Engineer: The target is a DUF6527 family protein from Flavobacteriaceae: MRKLFKGLWDFLFPKKFKIKHFEETPQNLDIDTIYIIADWSICFMCPCGCNSCIQLNTIPTVKPRWWYKLRFGKISIFPSIRRTTGCRSHFWITKSRLHWC

The starting minibinder is: LEELDDIAYRIMQEKDPYTMDRDPEYLKAKYIVYRIDLIIARALGASPAVIANIQAIIAQLEELIAQAEEEEANN

Co-folded model of the target and the binder:
Amino acid sequence: MRKLFKGLWDFLFPKKFKIKHFEETPQNLDIDTIYIIADWSICFMCPCGCNSCIQLNTIPTVKPRWWYKLRFGKISIFPSIRRTTGCRSHFWITKSRLHWC
Amino acid sequence: LEELDDIAYRIMQEKDPYTMDRDPEYLKAKYIVYRIDLIIARALGASPAVIANIQAIIAQLEELIAQAEEEEANN
Repeated sequence: MRKLFKGLWDFLFPKKFKIKHFEETPQNLDIDTIYIIADWSICFMCPCGCNSCIQLNTIPTVKPRWWYKLRFGKISIFPSIRRTTGCRSHFWITKSRLHWC
Repeated sequence: LEELDDIAYRIMQEKDPYTMDRDPEYLKAKYIVYRIDLIIARALGASPAVIANIQAIIAQLEELIAQAEEEEANN
């Protein structure tokens, strides 16, 4: 059981997101990449597979607000991400890994 | 050490960062994470500029924690 699920798990849940920095939101987002847009947002494809783009505000005076921390090429996004519409996924991104809630 | 890091990250995931800059629990979690960053940076031989930046963040957090605890005690 564990060996079979580990292979499937590794395929469905990559251990590491790539990080790219842009000044403007790209037209197309790779599923495995988190995009840091200048100093005002973070965007990435919803990891559930619904093909929706998630864009999180990082401007401190605008609510709701998220922030991120880089630790030697790994990204963590705070707080958790809860979608109130669409697929309604709830997850963390910590140390470049996905954690479902 | 890794277990402490994980607990600190969980606290920051569960609390609202907009209002938690004055919360001692949140600030202490952030402090733990940056103290661990410093340990890792030194072990990996990071540049003096990287070390100094982490140390500056830690010093700021120490002051914010003291202020937050004073405010909580007064309320």

All structures and binding effects here are computed predictions, not measurements.

How would the binder fare with Met12Phe + Tyr18Lys?

Analyst: Likely far worse than the starting design, our reference. Met12 rests against the target's Trp67 and Phe78, and Tyr18 against its Thr61 and Lys63. The variant has no reliable docking position. A lysine near Lys63 could be repelled, but either mutation may be responsible.

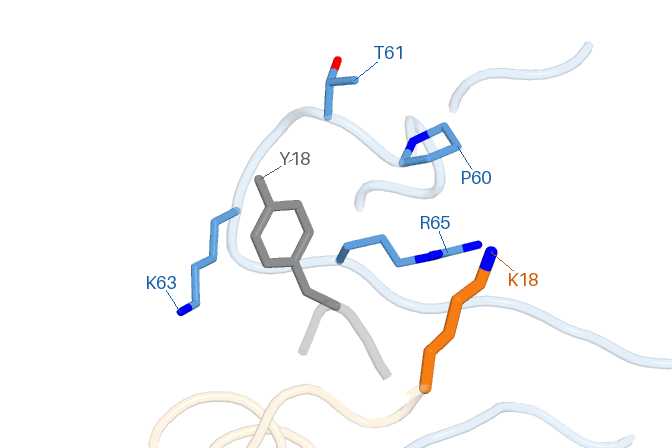
Tyr18Lys overlaid on the earlier pose near Thr61 and Lys63, with the old side chain gray, the new one orange and target residues blue. Here and below, any dashes link polar atoms that lie close in one sampled model; the text goes by what most predictions agree on, which may be fewer bonds.

Engineer: Does Met12His + Gln13Leu sacrifice binding strength?

Analyst: Yes, predicted strength falls sharply, and the binder's placement becomes uncertain. Gln13 hydrogen-bonds to the target's Thr94 and the backbone of Ile77, Ser80 and Ile93, which a leucine side chain cannot do. Histidine also brings polarity to Met12's aromatic surroundings, so both mutations are suspect.

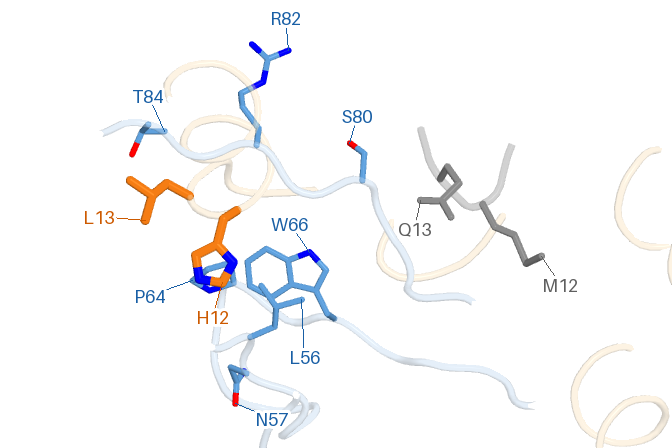
Gln13Leu and Met12His overlaid on the earlier pose, with target residues including Trp66, Ser80 and Arg82.

Engineer: Does Asp5Glu + Leu64Ala make this a better binder?

Analyst: Yes, a far better one in the predictions, and it becomes the reference. Glu5, in the first helix, keeps aspartate's salt bridges to the target's Arg71 and Lys95. Position 64, in the third helix, makes no lasting contact either way. The binder's Pro17 gains packing on Pro64 and Trp66 and a backbone hydrogen bond with Arg65, while Tyr26 loses its hydrogen bond to Trp67. Glutamate's longer reach may let the binder settle differently, but neither mutation can be credited alone.

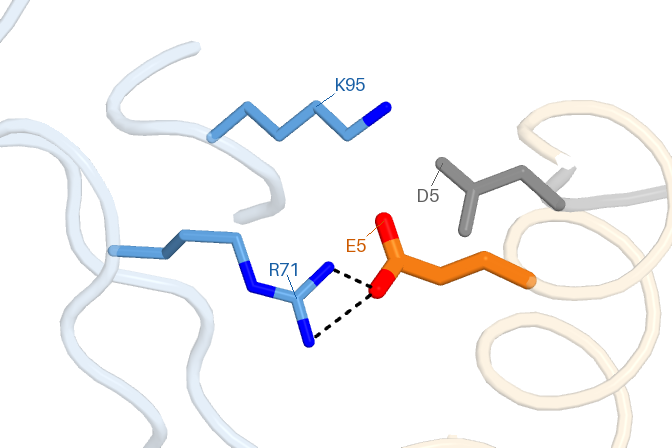
Asp5Glu beside the target's Arg71 and Lys95.

Engineer: True or false: Tyr26Phe strengthens binding.

Analyst: True, predicted binding improves, and this is the new reference. Tyr26, in the second helix, only grazes the target's Arg65 and Trp67. Phe26 packs against Trp67, and the binder's Met20 gains contact with Arg65, Trp66 and Trp67. Shedding a hydroxyl that no longer bonds to Trp67 probably allows a snugger nonpolar fit.

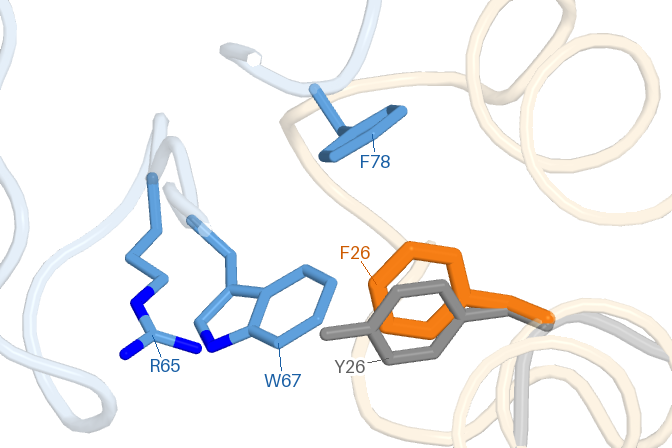
Tyr26Phe with the target's Arg65, Trp67 and Phe78.

Engineer: Were the binder to carry Asp37Gln, how would it compare?

Analyst: Likely far worse than the reference. Asp37, in the second helix, forms salt bridges with the target's Lys69 and Arg71. Neutral glutamine leaves no convincing binding mode, suggesting that the charge matters.

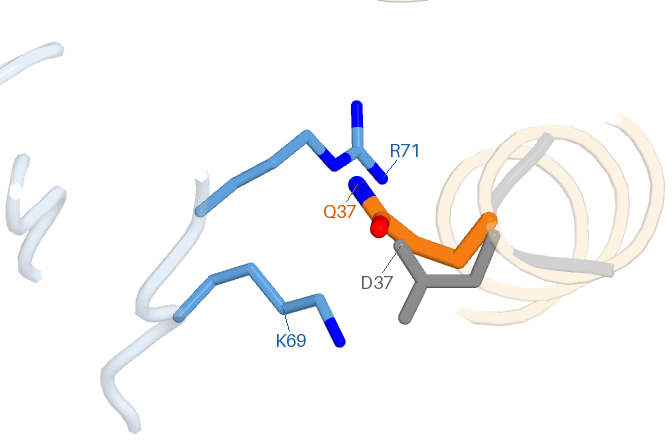
Asp37Gln overlaid on the earlier pose beside Lys69 and Arg71.

Engineer: Does Val33Asp cost binding strength?

Analyst: Yes, a large predicted loss, with no dependable pose. Val33 packs against the target's Lys69 and makes a backbone hydrogen bond to Arg71. Despite those positive neighbors, the spot seems to need a nonpolar side chain against the lysine's hydrocarbon stem.

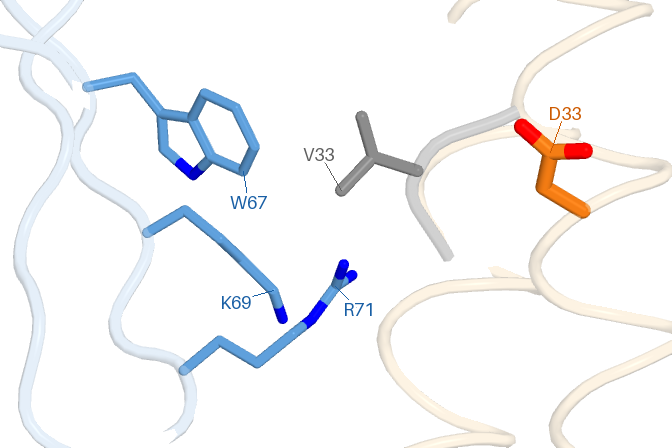
Val33Asp overlaid on the earlier pose near Trp67, Lys69 and Arg71.

Engineer: Does Ala46Lys make a better binder?

Analyst: No, it is predicted to be no different, so the reference stays. Neither side chain at this loop position engages the target.

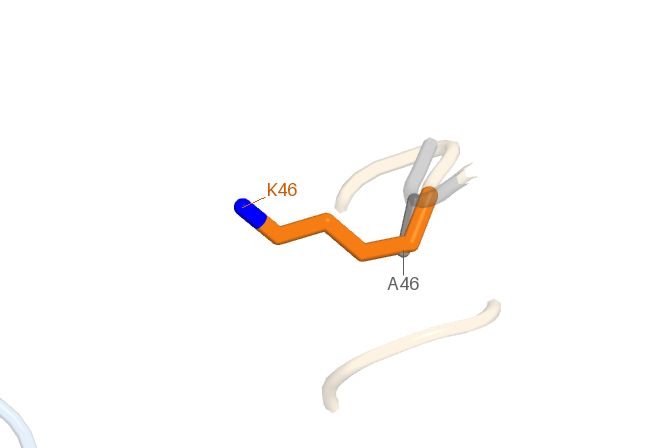
Ala46Lys, with no target residue close enough to draw.

Engineer: True or false: Glu63Thr tightens binding.

Analyst: False; predicted binding is essentially unchanged. This third-helix position lies off the interface before and after. The binder's Gln13 loses its hydrogen bond to Ile93, apparently at little cost.

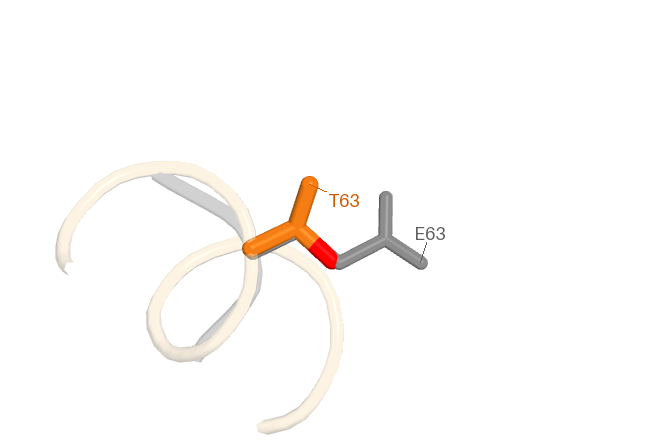
Glu63Thr, with no target residue within drawing range.

Engineer: How would Ala46Lys + Glu63Thr fare together?

Analyst: Likely on par with the reference. Both sites remain out of contact, and neither mutation is carried forward.

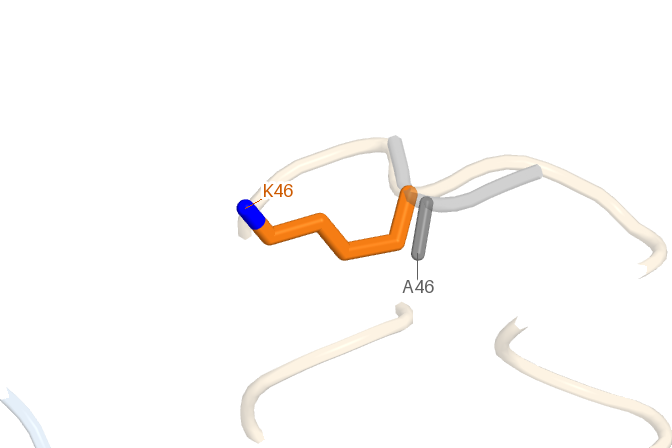
Ala46Lys in the double variant, with no target residue near enough to show.

Engineer: Does Asp16Trp + Asp37Asn sacrifice strength?

Analyst: Yes, heavily in the predictions, and the binder finds no clear placement. Asp16, in a loop, only brushes the target's Pro79, and tryptophan may crowd it. Asparagine removes the charge that pairs with Lys69 and Arg71. That echoes Asp37Gln, though this round cannot separate the effects.

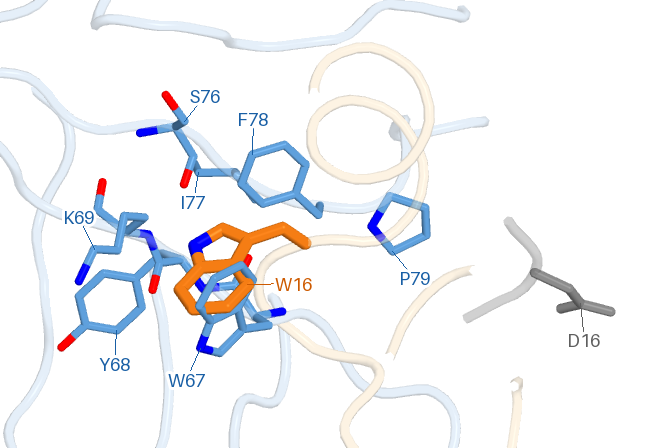
Asp16Trp overlaid on the earlier pose near Trp67, Phe78 and Pro79.

Engineer: Is the binder better with Met12Phe + Val33Ile?

Analyst: No, it is predicted to be worse. Phe12 still contacts the target's Trp67 and Phe78, and Ile33 keeps valine's contacts with Lys69 and Arg71. Glu5 regains a salt bridge to Lys95 that the reference lacks, but Met20 slips off Arg65 and Trp66, and Gln13 loses its bond to Ile93. Added bulk at either site may shift the fit.

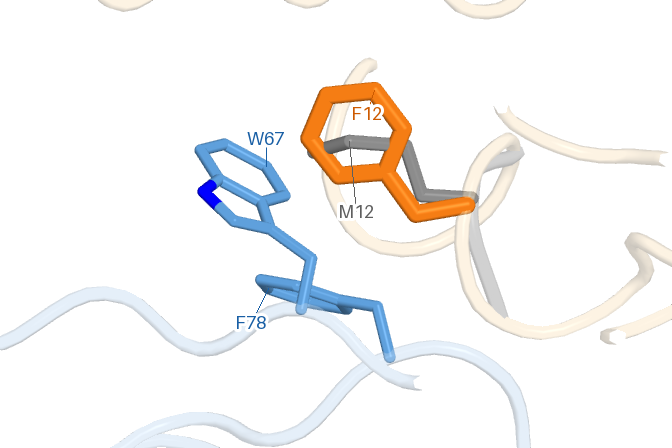
Met12Phe against the target's Trp67 and Phe78.

Engineer: True or false: Met12Trp + Ile36Asp strengthens binding.

Analyst: False; predicted binding gets much weaker, with no trustworthy arrangement of the complex. Tryptophan may be too large for methionine's place against Trp67 and Phe78. Ile36 scarcely reaches the target's Arg71, but aspartate could destabilize the second helix. Either could explain the loss.

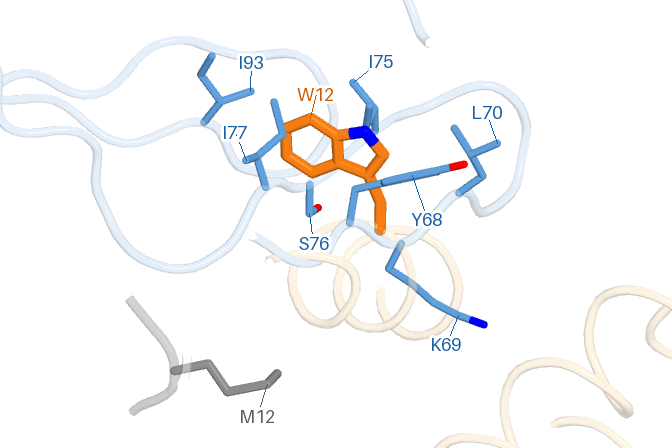
Met12Trp overlaid on the earlier pose, with target residues including Lys69, Ser76 and Ile77.

Engineer: What would Pro17Tyr do?

Analyst: Likely leave the binder far worse than the reference. Tyrosine keeps proline's packing on the target's Pro64, Trp66 and Pro79 but loses the backbone hydrogen bond with Arg65. The binder's Met20 leaves Trp67 and Phe78, and Phe26 leaves Trp67. Proline's rigid ring probably shapes the loop so these contacts can form together.

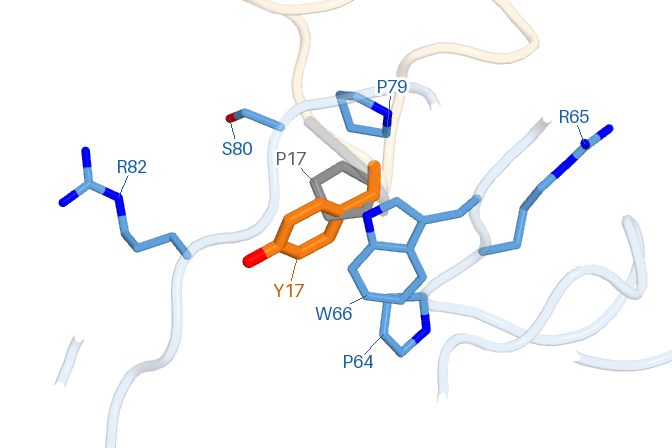
Pro17Tyr among the target's Pro64, Arg65, Trp66 and Pro79.

Engineer: Does Phe26Leu give up binding strength?

Analyst: Yes, a great deal is lost in the predictions. Leucine fails to keep phenylalanine's contact with the target's Trp67, and Met20 comes away from Arg65, Trp66 and Trp67. Being nonpolar seems insufficient here; the ring's reach and flat face probably matter.

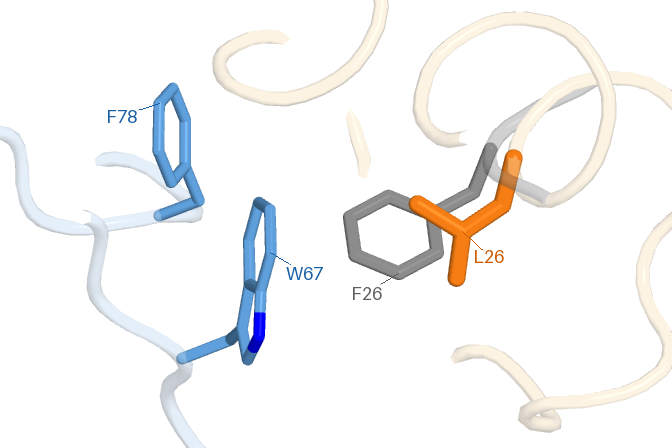
Phe26Leu near the target's Trp67 and Phe78.

Engineer: Does Tyr31Arg make a better binder?

Analyst: No, the prediction is about the same, and the reference holds. Neither residue at this second-helix position touches the target steadily. Gln13's bond to Ile93 and Met20's contact with Phe78 drop out without evident penalty.

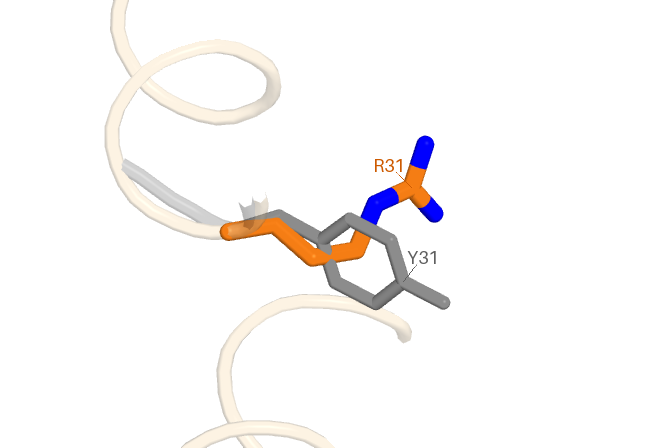
Tyr31Arg, with no target residue close enough to appear.

Engineer: True or false: Met12Ile + Tyr18Ala improves binding.

Analyst: False; predicted binding gets weaker. Ile12 keeps the target's Phe78 but loses Trp67, and Ala18 only skims Lys63 and Pro64, where tyrosine packs. Met20 also loses Arg65 and Trp66, and Gln13 its bond to Ile93. Both replacements have less reach, and either may contribute.

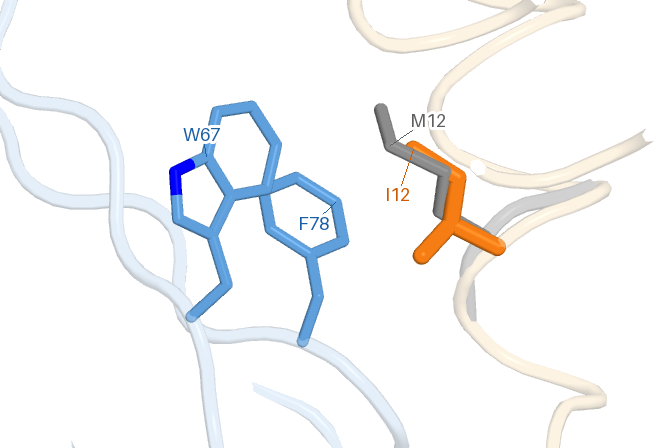
Met12Ile beside the target's Trp67 and Phe78.

Engineer: Which design comes out best?

Analyst: The one carrying Asp5Glu + Leu64Ala + Tyr26Phe, predicted to bind far better than the start, with a confidently modelled interface: LEELEDIAYRIMQEKDPYTMDRDPEFLKAKYIVYRIDLIIARALGASPAVIANIQAIIAQLEEAIAQAEEEEANN

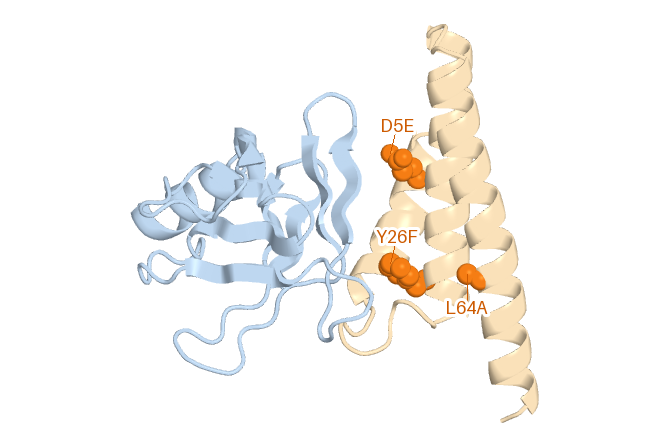
The final complex, with the target pale blue, the binder pale orange and side chains that differ from the start as orange spheres.

Engineer: What does this target want from a binder?

Analyst: The predictions favor nonpolar packing around the target's Trp67 and Phe78, supplied by the binder's Met12, Met20 and Phe26. Position 26 does best with a plain aromatic ring. Flexible methionine looks preferable at 12, although every replacement comes paired with another mutation, as do those of the hydrogen-bonding Gln13 and the loop's Tyr18. Rigid Pro17 and small, nonpolar Val33 are also favored.

Acidic residues meet the target's positive charges: Glu5 with Arg71, Asp6 with Lys95, Asp21 with Lys63 and Arg65, and Asp37 with Lys69 and Arg71.

The predictions argue against neutralizing 37, putting aspartate at 33, swapping Pro17 for a bulky residue or trading the ring at 26 for leucine. The mutations at 31, 46 and 63, away from the interface, make little predicted difference.